# Shaping a minibinder for a LytR/AlgR response regulator

Let's begin with a phenylalanine. It sits on a strand of our target, a LytR/AlgR family response regulator from the Terrabacteria group, and both ends of our 66-residue minibinder gather around its ring.

Here is the target: MDVEIERIGEGEKELVLIRCRAVTDEVREIADFVKSRQGRLMGVLEGMQYEVPLPDVHYIESVDGRTFLYTKDQVFETPYRIYELENRLAGKQFLRISKSMLLNLMKVGSIRPAFNGRFVAVLRSGEEVIVSRSYVKGLKAALRGE

And here is the starting binder: DDELLSPEQQQHYNEMREEFSDYPEIDAAFNRAGDRPTKSEWVDVMRIFFEVMFGGFGWEFEFEFQ

Folding the sequences together gives this model.
């Protein structure tokens, strides 16, 4: 698959066009990656507001009614509830993996089981997060393009 | 690594077996391990589970017990 990049005028809308004979799994992965990089979430750090790009967010966790965006180096508090973010991020490679956590699937390196009936998602950063057993079928469905 | 499961671990095994019985390859793996698996037998079931559920994504199966 060849890649061409064209600069356009300020008045033209940017797009990504994939020309393919068939919509293969590889083509879907490319399209999903493009979609996952679109959008930002408002986050607060040290009293300052930021627009946090979705590709920078590794996971989102609810702790005692407060919602946090975890990036590589920073943790931002966001005013949104986890269920609102689950809805807003539908189709953007974020998935609910427990009552309190949304995971960026683009950051997952592996998944392994534990004897206590839980699953551990090992992020590409090396960080580990817990996937509750009842969310595993949803995770499989999301990864296979449901 | 031929240890039997604790009562709590056995309960988790039973729940997983029931919950994923609708996946033929996984169900067959549980049937081969039986009602009272060792830890090693559960790892074998989980390897098949991983392949069925997460195979093809470029992720490797990792399990701490070997």
């Amino acid at each position: 698959m060849d890649v061409e990049i064209e600069r356009i005028g300020e008045g033209e809308k940017e797009l990504v066009l994939i020309r393919c004979r068939a919509v293969t799994d590889e083509v879907r992965e490319i399209a999903d990656f493009v979609k996952s990089r679109q959008g930002r979430l408002m986050g607060v750090l040290e009293g300052m507001q930021y627009e946090v790009p979705l590709p920078d967010v590794h996971y989102i966790e609810s702790v005692d009614g407060r919602t946090f965006l975890y990036t590589k180096d920073q943790v931002f508090e966001t005013p949104y509830r986890i269920y609102e973010l689950e809805n807003r991020l539908a189709g953007k490679q974020f998935l609910r993996i427990s009552k309190s956590m949304l995971l960026n699937l683009m950051k997952v390196g592996s998944i392994r089981p534990a004897f206590n009936g839980r699953f551990v998602a090992v992020l590409r950063s090396g960080e580990e997060v817990i996937v509750s057993r009842s969310y595993v079928k949803g995770l499989k469905a999301a990864l296979r393009g449901e | 690594d031929d240890e039997l499961l604790s009562p709590e671990q056995q309960q988790h095994y039973n729940e997983m077996r029931e919950e994923f019985s609708d996946y033929p390859e996984i169900d067959a793996a549980f049937n081969r391990a039986g009602d009272r698996p060792t830890k090693s037998e559960w790892v074998d079931v989980m390897r098949i589970f991983f392949e069925v559920m997460f195979g093809g994504f470029g992720w490797e199966f990792e399990f701490e017990f070997q």

Every structure and binding effect here is predicted by computer, not measured in a laboratory.

Positions above 100 belong to the target, and those up to 66 to the binder. Our phenylalanine is F115. Nearby, I111, P113 and F119 offer nonpolar surface, while a target helix presents the positively charged R133, K137, K140 and R144. The binder answers mainly with helix 1, helix 3 and an aromatic tail. Each mutant is built on, and compared with, the best design so far, which we'll call the template.

## 1. M16N and G56E

M16N with G56E is a predicted gain for binding. In helix 1, methionine rests against F119, whereas asparagine hydrogen-bonds to R133 and the G117 backbone. In helix 3, glutamate replaces an unengaged glycine and forms a salt bridge with R144. Either could explain the gain, and both enter the template.

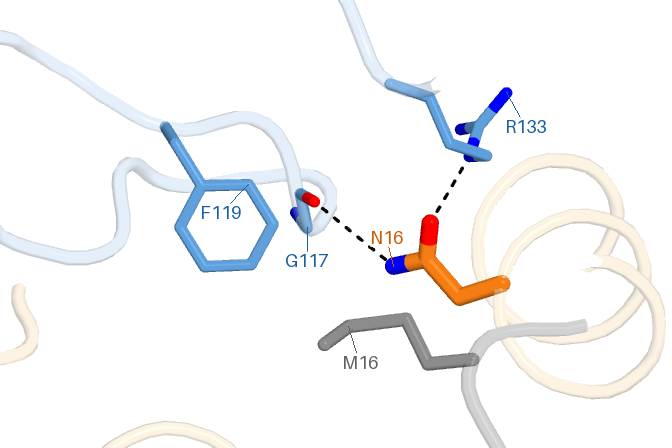
M16N beside G117, F119 and R133, with the old side chain gray, the new one orange and target residues blue. Only one of the repeated predictions is pictured each time, with dashes for its possible hydrogen bonds; a bond that most other predictions lack is treated as absent in the text.

## 2. F50K and F57Q

This mutant, F50K with F57Q, is classed as strongly affinity-reducing in the predictions. In the template, these helix 3 rings lie against P113 and L143 respectively. The mutant cannot be placed reliably, so we can only infer that polar side chains suit those nonpolar partners poorly.

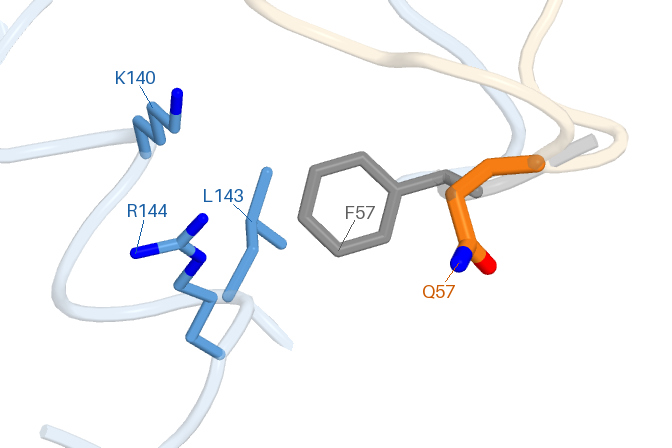
F57Q, overlaid on the template's pose, near target K140, L143 and R144.

## 3. E15N, N16I and V52E

With E15N, N16I and V52E in place, the modelled binder appears to underperform the template. Helix 1 gives up the charge at 15 and the amide at 16, both of which engage R133, while V52 bonds to K140 through backbone. Weaker pairing with R133 is plausible, but the new arrangement is uncertain.

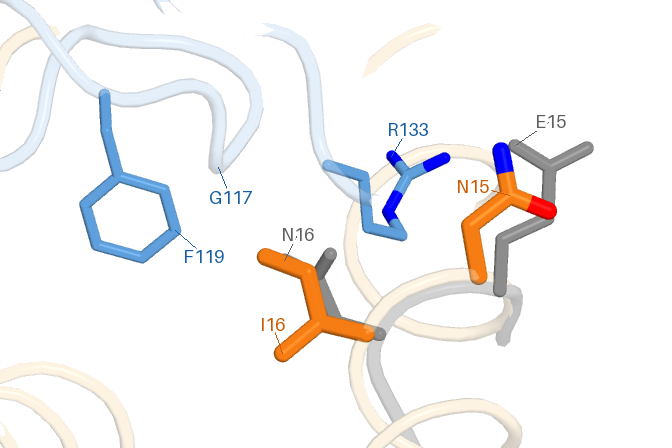
N16I and E15N, overlaid on the template's pose, near target G117, F119 and R133.

## 4. E19R, F49Y and E64D

According to the structural model, combining E19R, F49Y and E64D sharply decreases binding. In the template, E19 lies against R133, F49 meets F119, and the tail's E64 grazes F115. An arginine beside R133 and K137 might be repelled, though we have no dependable structure to check.

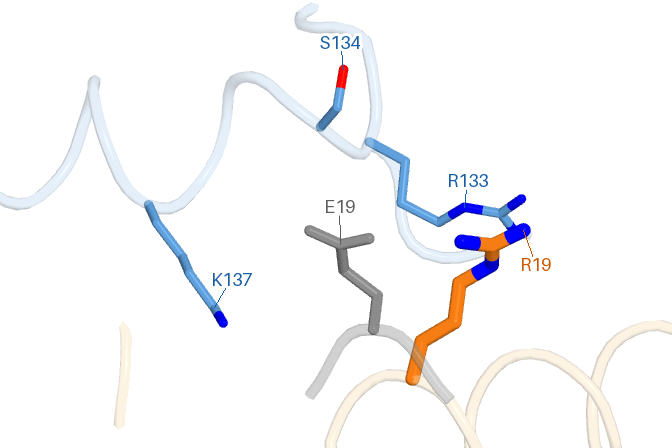
E19R with target R133, S134 and K137.

## 5. W59F

In the W59F mutant, predicted recognition of the target is about the same. In the tail, phenylalanine still covers S110 and I111, but loses contact with G109, whose backbone accepts a hydrogen bond from tryptophan. A new salt bridge between E56 and K140 may compensate. The template keeps W59.

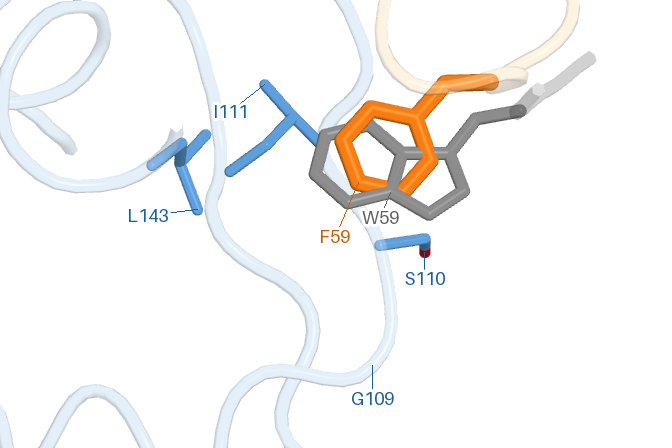
W59F with target G109, S110, I111 and L143.

## 6. F20V, Y23Q and F54W

Grafting F20V, Y23Q and F54W onto the template greatly loosens its predicted grip. F20 and Y23 normally lean on the target helix around K137, and F54 fits among I111, V136 and K140. Removing two rings and enlarging another may spoil that fit, but no trustworthy complex emerges.

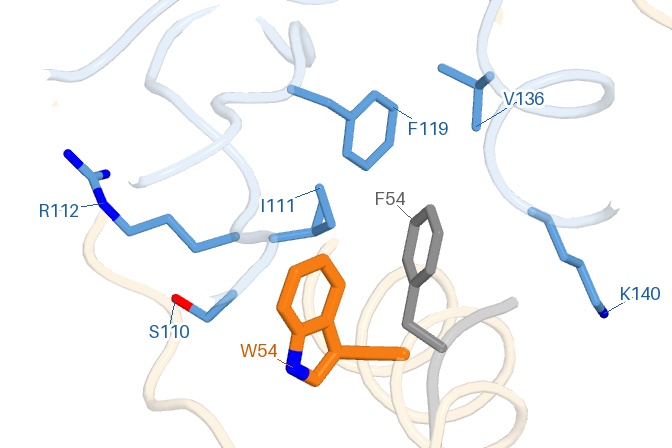
F54W, overlaid on the template's pose, near target S110, I111, R112, F119, V136 and K140.

## 7. N16S and E56S

N16S with E56S is a large predicted loss for binding. Serine is probably too short to link G117 and R133 as asparagine does, and it has no charge to offer R144. The mutant's placement is unresolved, so we are reasoning from the template.

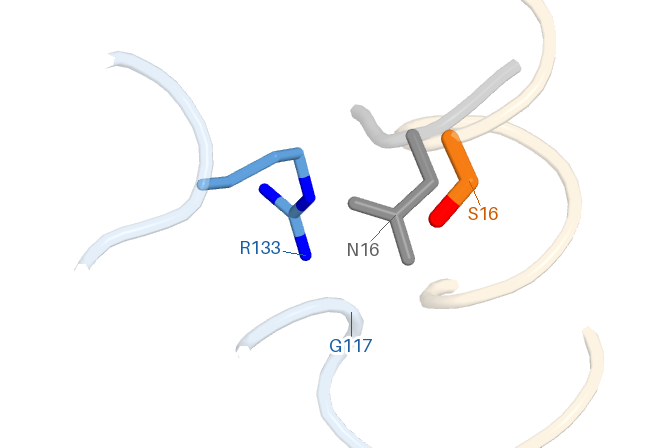
N16S with target G117 and R133.

## 8. H12D

For H12D, the computed classification is affinity-enhancing. This helix 1 position stays against N116, but histidine's hydrogen bond to R133 becomes a salt bridge from aspartate. Elsewhere, F50 reaches I111 and R112, and E56 pairs with K140. Here a single substitution earns the credit, probably through charge complementarity, and D12 joins the template.

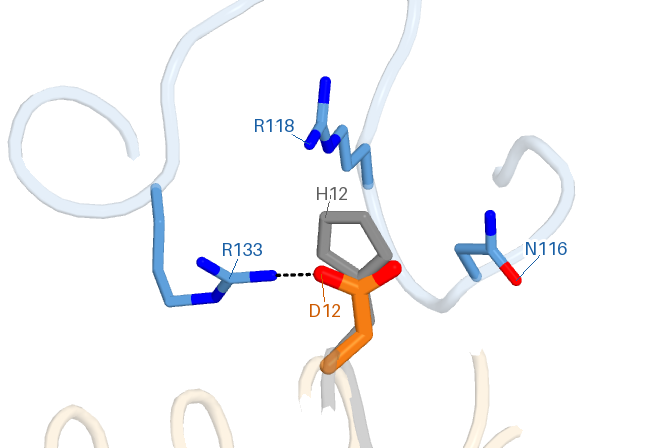
H12D with target N116, R118 and R133.

## 9. W59F

With W59F in place, the binder is predicted to fall behind the updated template. Again the G109 hydrogen bond goes, and this time F50 also leaves R112, while F54 gains L139. Notice that the same substitution is neutral before H12D. The contacts don't clearly explain the difference.

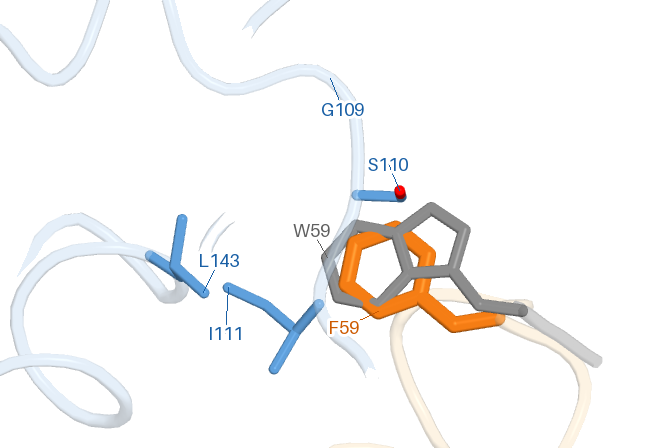
W59F beside target G109, S110, I111 and L143.

## 10. F20Y and W42L

In the model, F20Y with W42L greatly decreases binding. Tyrosine keeps V136 and K137, but exchanges packing against R133 for a hydrogen bond to its backbone. Leucine loses W42's faint touch on N116 and G117, and F50 leaves I111 and R112. An added hydrogen bond, then, guarantees nothing.

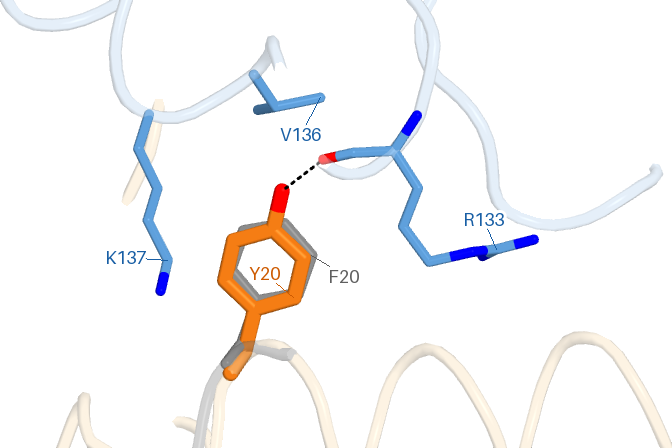
F20Y with target R133, V136 and K137.

## 11. V52L, F61L and E64R

In the mutant carrying V52L, F61L and E64R, predicted recognition is far poorer. V52 contributes a backbone bond to K140, F61 covers P113, and E64 skims F115. Losing the ring or adding positive charge near a basic site might hurt, but the modelled complex is too uncertain to say.

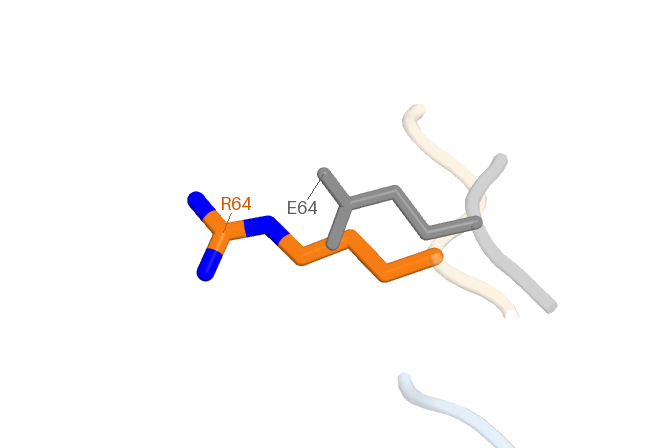
E64R, overlaid on the template's pose, with no target residue close enough to draw.

## 12. E19G, M46N and W59T

Adding E19G, M46N and W59T is expected to loosen the template's grip severely. The original side chains meet R133, G117 and the G109–I111 strand respectively. Glycine may destabilize helix 1, and threonine offers much less surface than tryptophan, though no reliable binding geometry supports either idea.

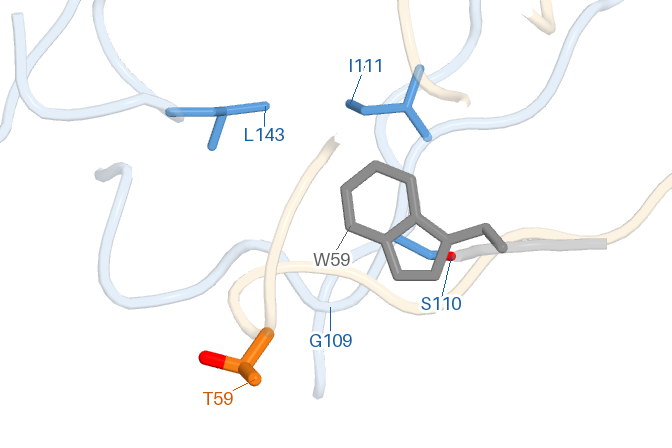
W59T, overlaid on the template's pose, near target G109, S110, I111 and L143.

## 13. Q10L and W42Y

Q10L with W42Y is a computed gain for binding. Position 10 makes no lasting target contact either way. In helix 3, tyrosine settles against F115, whereas tryptophan only brushes N116 and G117. D12 now hydrogen-bonds to that loop's backbone, although N16 releases G117. Perhaps the smaller ring lets helix 1 sit better. We carry both substitutions forward.

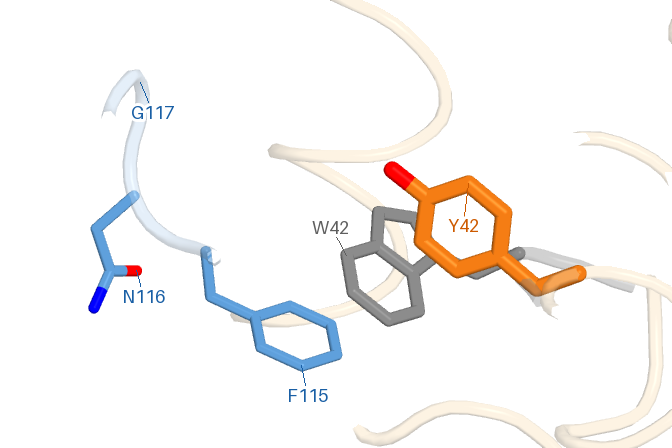
W42Y with target F115, N116 and G117.

## 14. E19Y and F54M

The predictions class E19Y with F54M as affinity-reducing. Tyrosine adds packing against K137, and methionine trades V136 for F119, L139 and L143. That sounds attractive, but D12 loses its salt bridge to R133, and M53 its backbone bond to K140. Those losses may outweigh the broader contact.

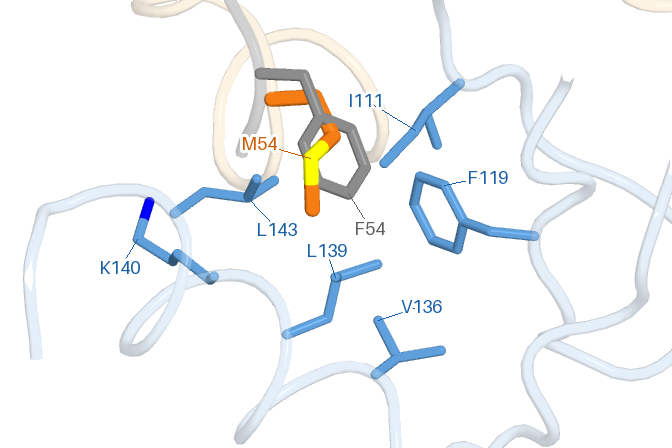
F54M with target I111, F119, V136, L139, K140 and L143.

## 15. E8V, F49I and E62S

With E8V, F49I and E62S in place, the binder is predicted to outbind the template. Valine brings a previously idle helix 1 position against F115, and Q9 follows. Meanwhile, I49 only grazes F119, S62 gives up a salt bridge with R112, and Y42 leaves F115. The new nonpolar contact may outweigh these losses, but no mutant isolates it. All three enter the template.

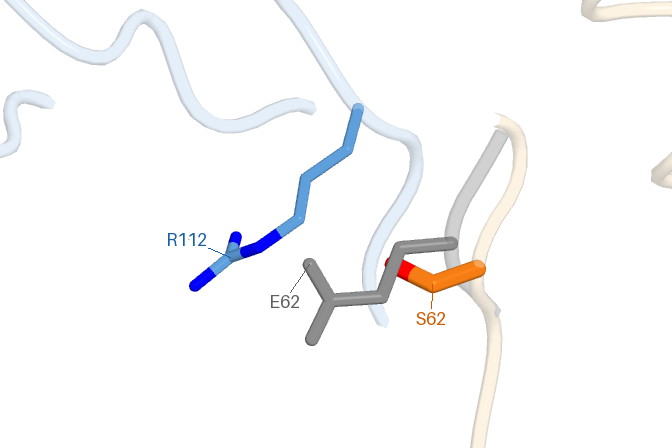
E62S with target R112.

## 16. E15L, E19M and F57L

According to the model, E15L, E19M and F57L together decrease binding steeply. L57 still meets L143, and M19 lies against R133 and V136. But R133 loses its salt bridges to positions 12 and 15 and its hydrogen bond to N16. Dismantling that polar network is the likeliest cause.

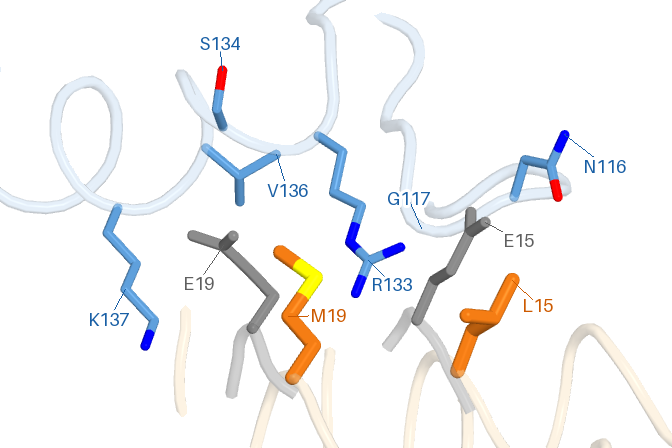
E19M and E15L with target N116, G117, R133, S134, V136 and K137.

## 17. N14D and I48V

With N14D and I48V, predicted recognition is essentially unchanged. Neither position, in helices 1 and 3 respectively, steadily touches the target before or after, which probably explains the indifference. The template stays as it is.

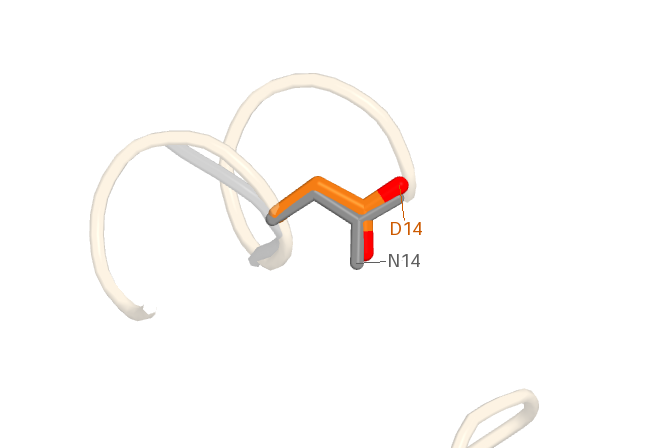
N14D, with no target residue near enough to show.

## 18. D22E and F57V

Grafting D22E and F57V onto the template loosens its computed grip. The longer acid at loop position 22 preserves the salt bridge with K137, but valine fails to reach L143 as phenylalanine does. That gap may be responsible, although V8 also slips off F115, and F20 off K137.

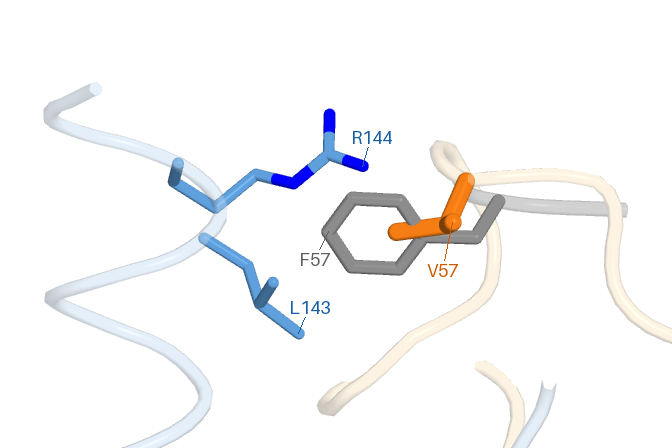
F57V with target L143 and R144.

## 19. E51N and W59F

E51N with W59F is a predicted loss for binding. Position 51, in helix 3, has no stable target partner in either form. Phenylalanine at 59 retains S110 and I111 but loses L143 and G109, hydrogen bond included. That makes W59F the likelier cause, without excluding E51N.

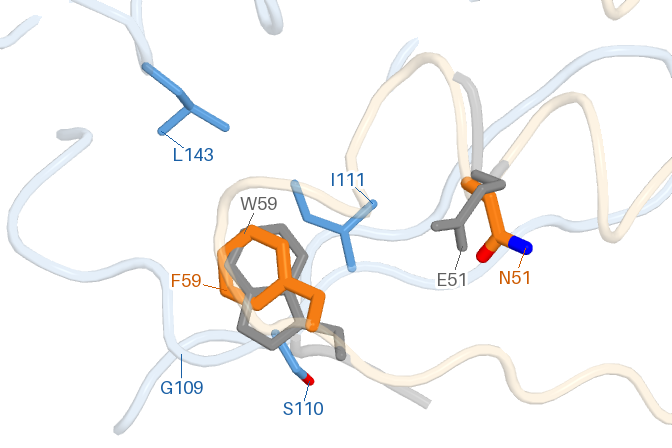
W59F and E51N with target G109, S110, I111 and L143.

## What this target wants

Our best design overall is mutant 15: DDELLSPVQLQDYNENREEFSDYPEIDAAFNRAGDRPTKSEYVDVMRIIFEVMFGEFGWEFSFEFQ

It carries E8V, Q10L, H12D, M16N, W42Y, F49I, G56E and E62S. Its interface is modelled with confidence, and its predicted binding is far better than the starting design's.

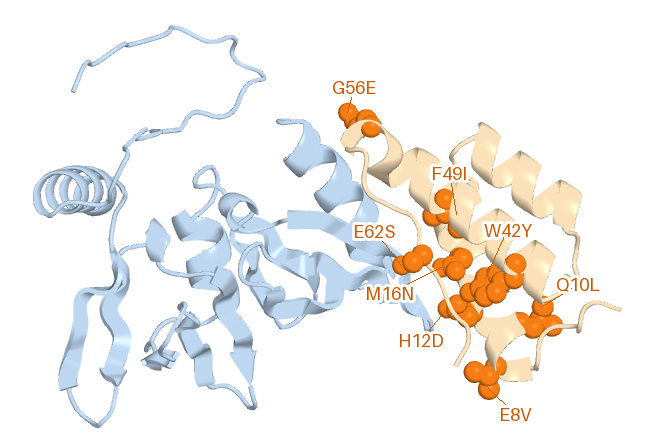
The whole final complex, target pale blue and binder pale orange, with side chains that differ from the start as orange spheres.

So what should you take away? First, the predictions favor acidic and polar partners for the target's basic helix: D12, E15 and N16 around R133, with E19 alongside, D22 at K137, and E56 between K140 and R144.

Second, they favor nonpolar cover beside those charges. F20 meets V136, F54 spans the strands and helix, and F57 reaches L143. F50, F61 and F63 cover P113, while V8, F63 and F65 gather around our opening residue, F115. At 59, tryptophan combines packing with a bond to the G109 backbone, and phenylalanine at best matches it.

Finally, they disfavor stripping polar partners from R133, adding positive charge near this site, and replacing the rings at 20, 54 and 57. Those warnings come from substitutions made in groups, so treat the blame on any single position as an inference.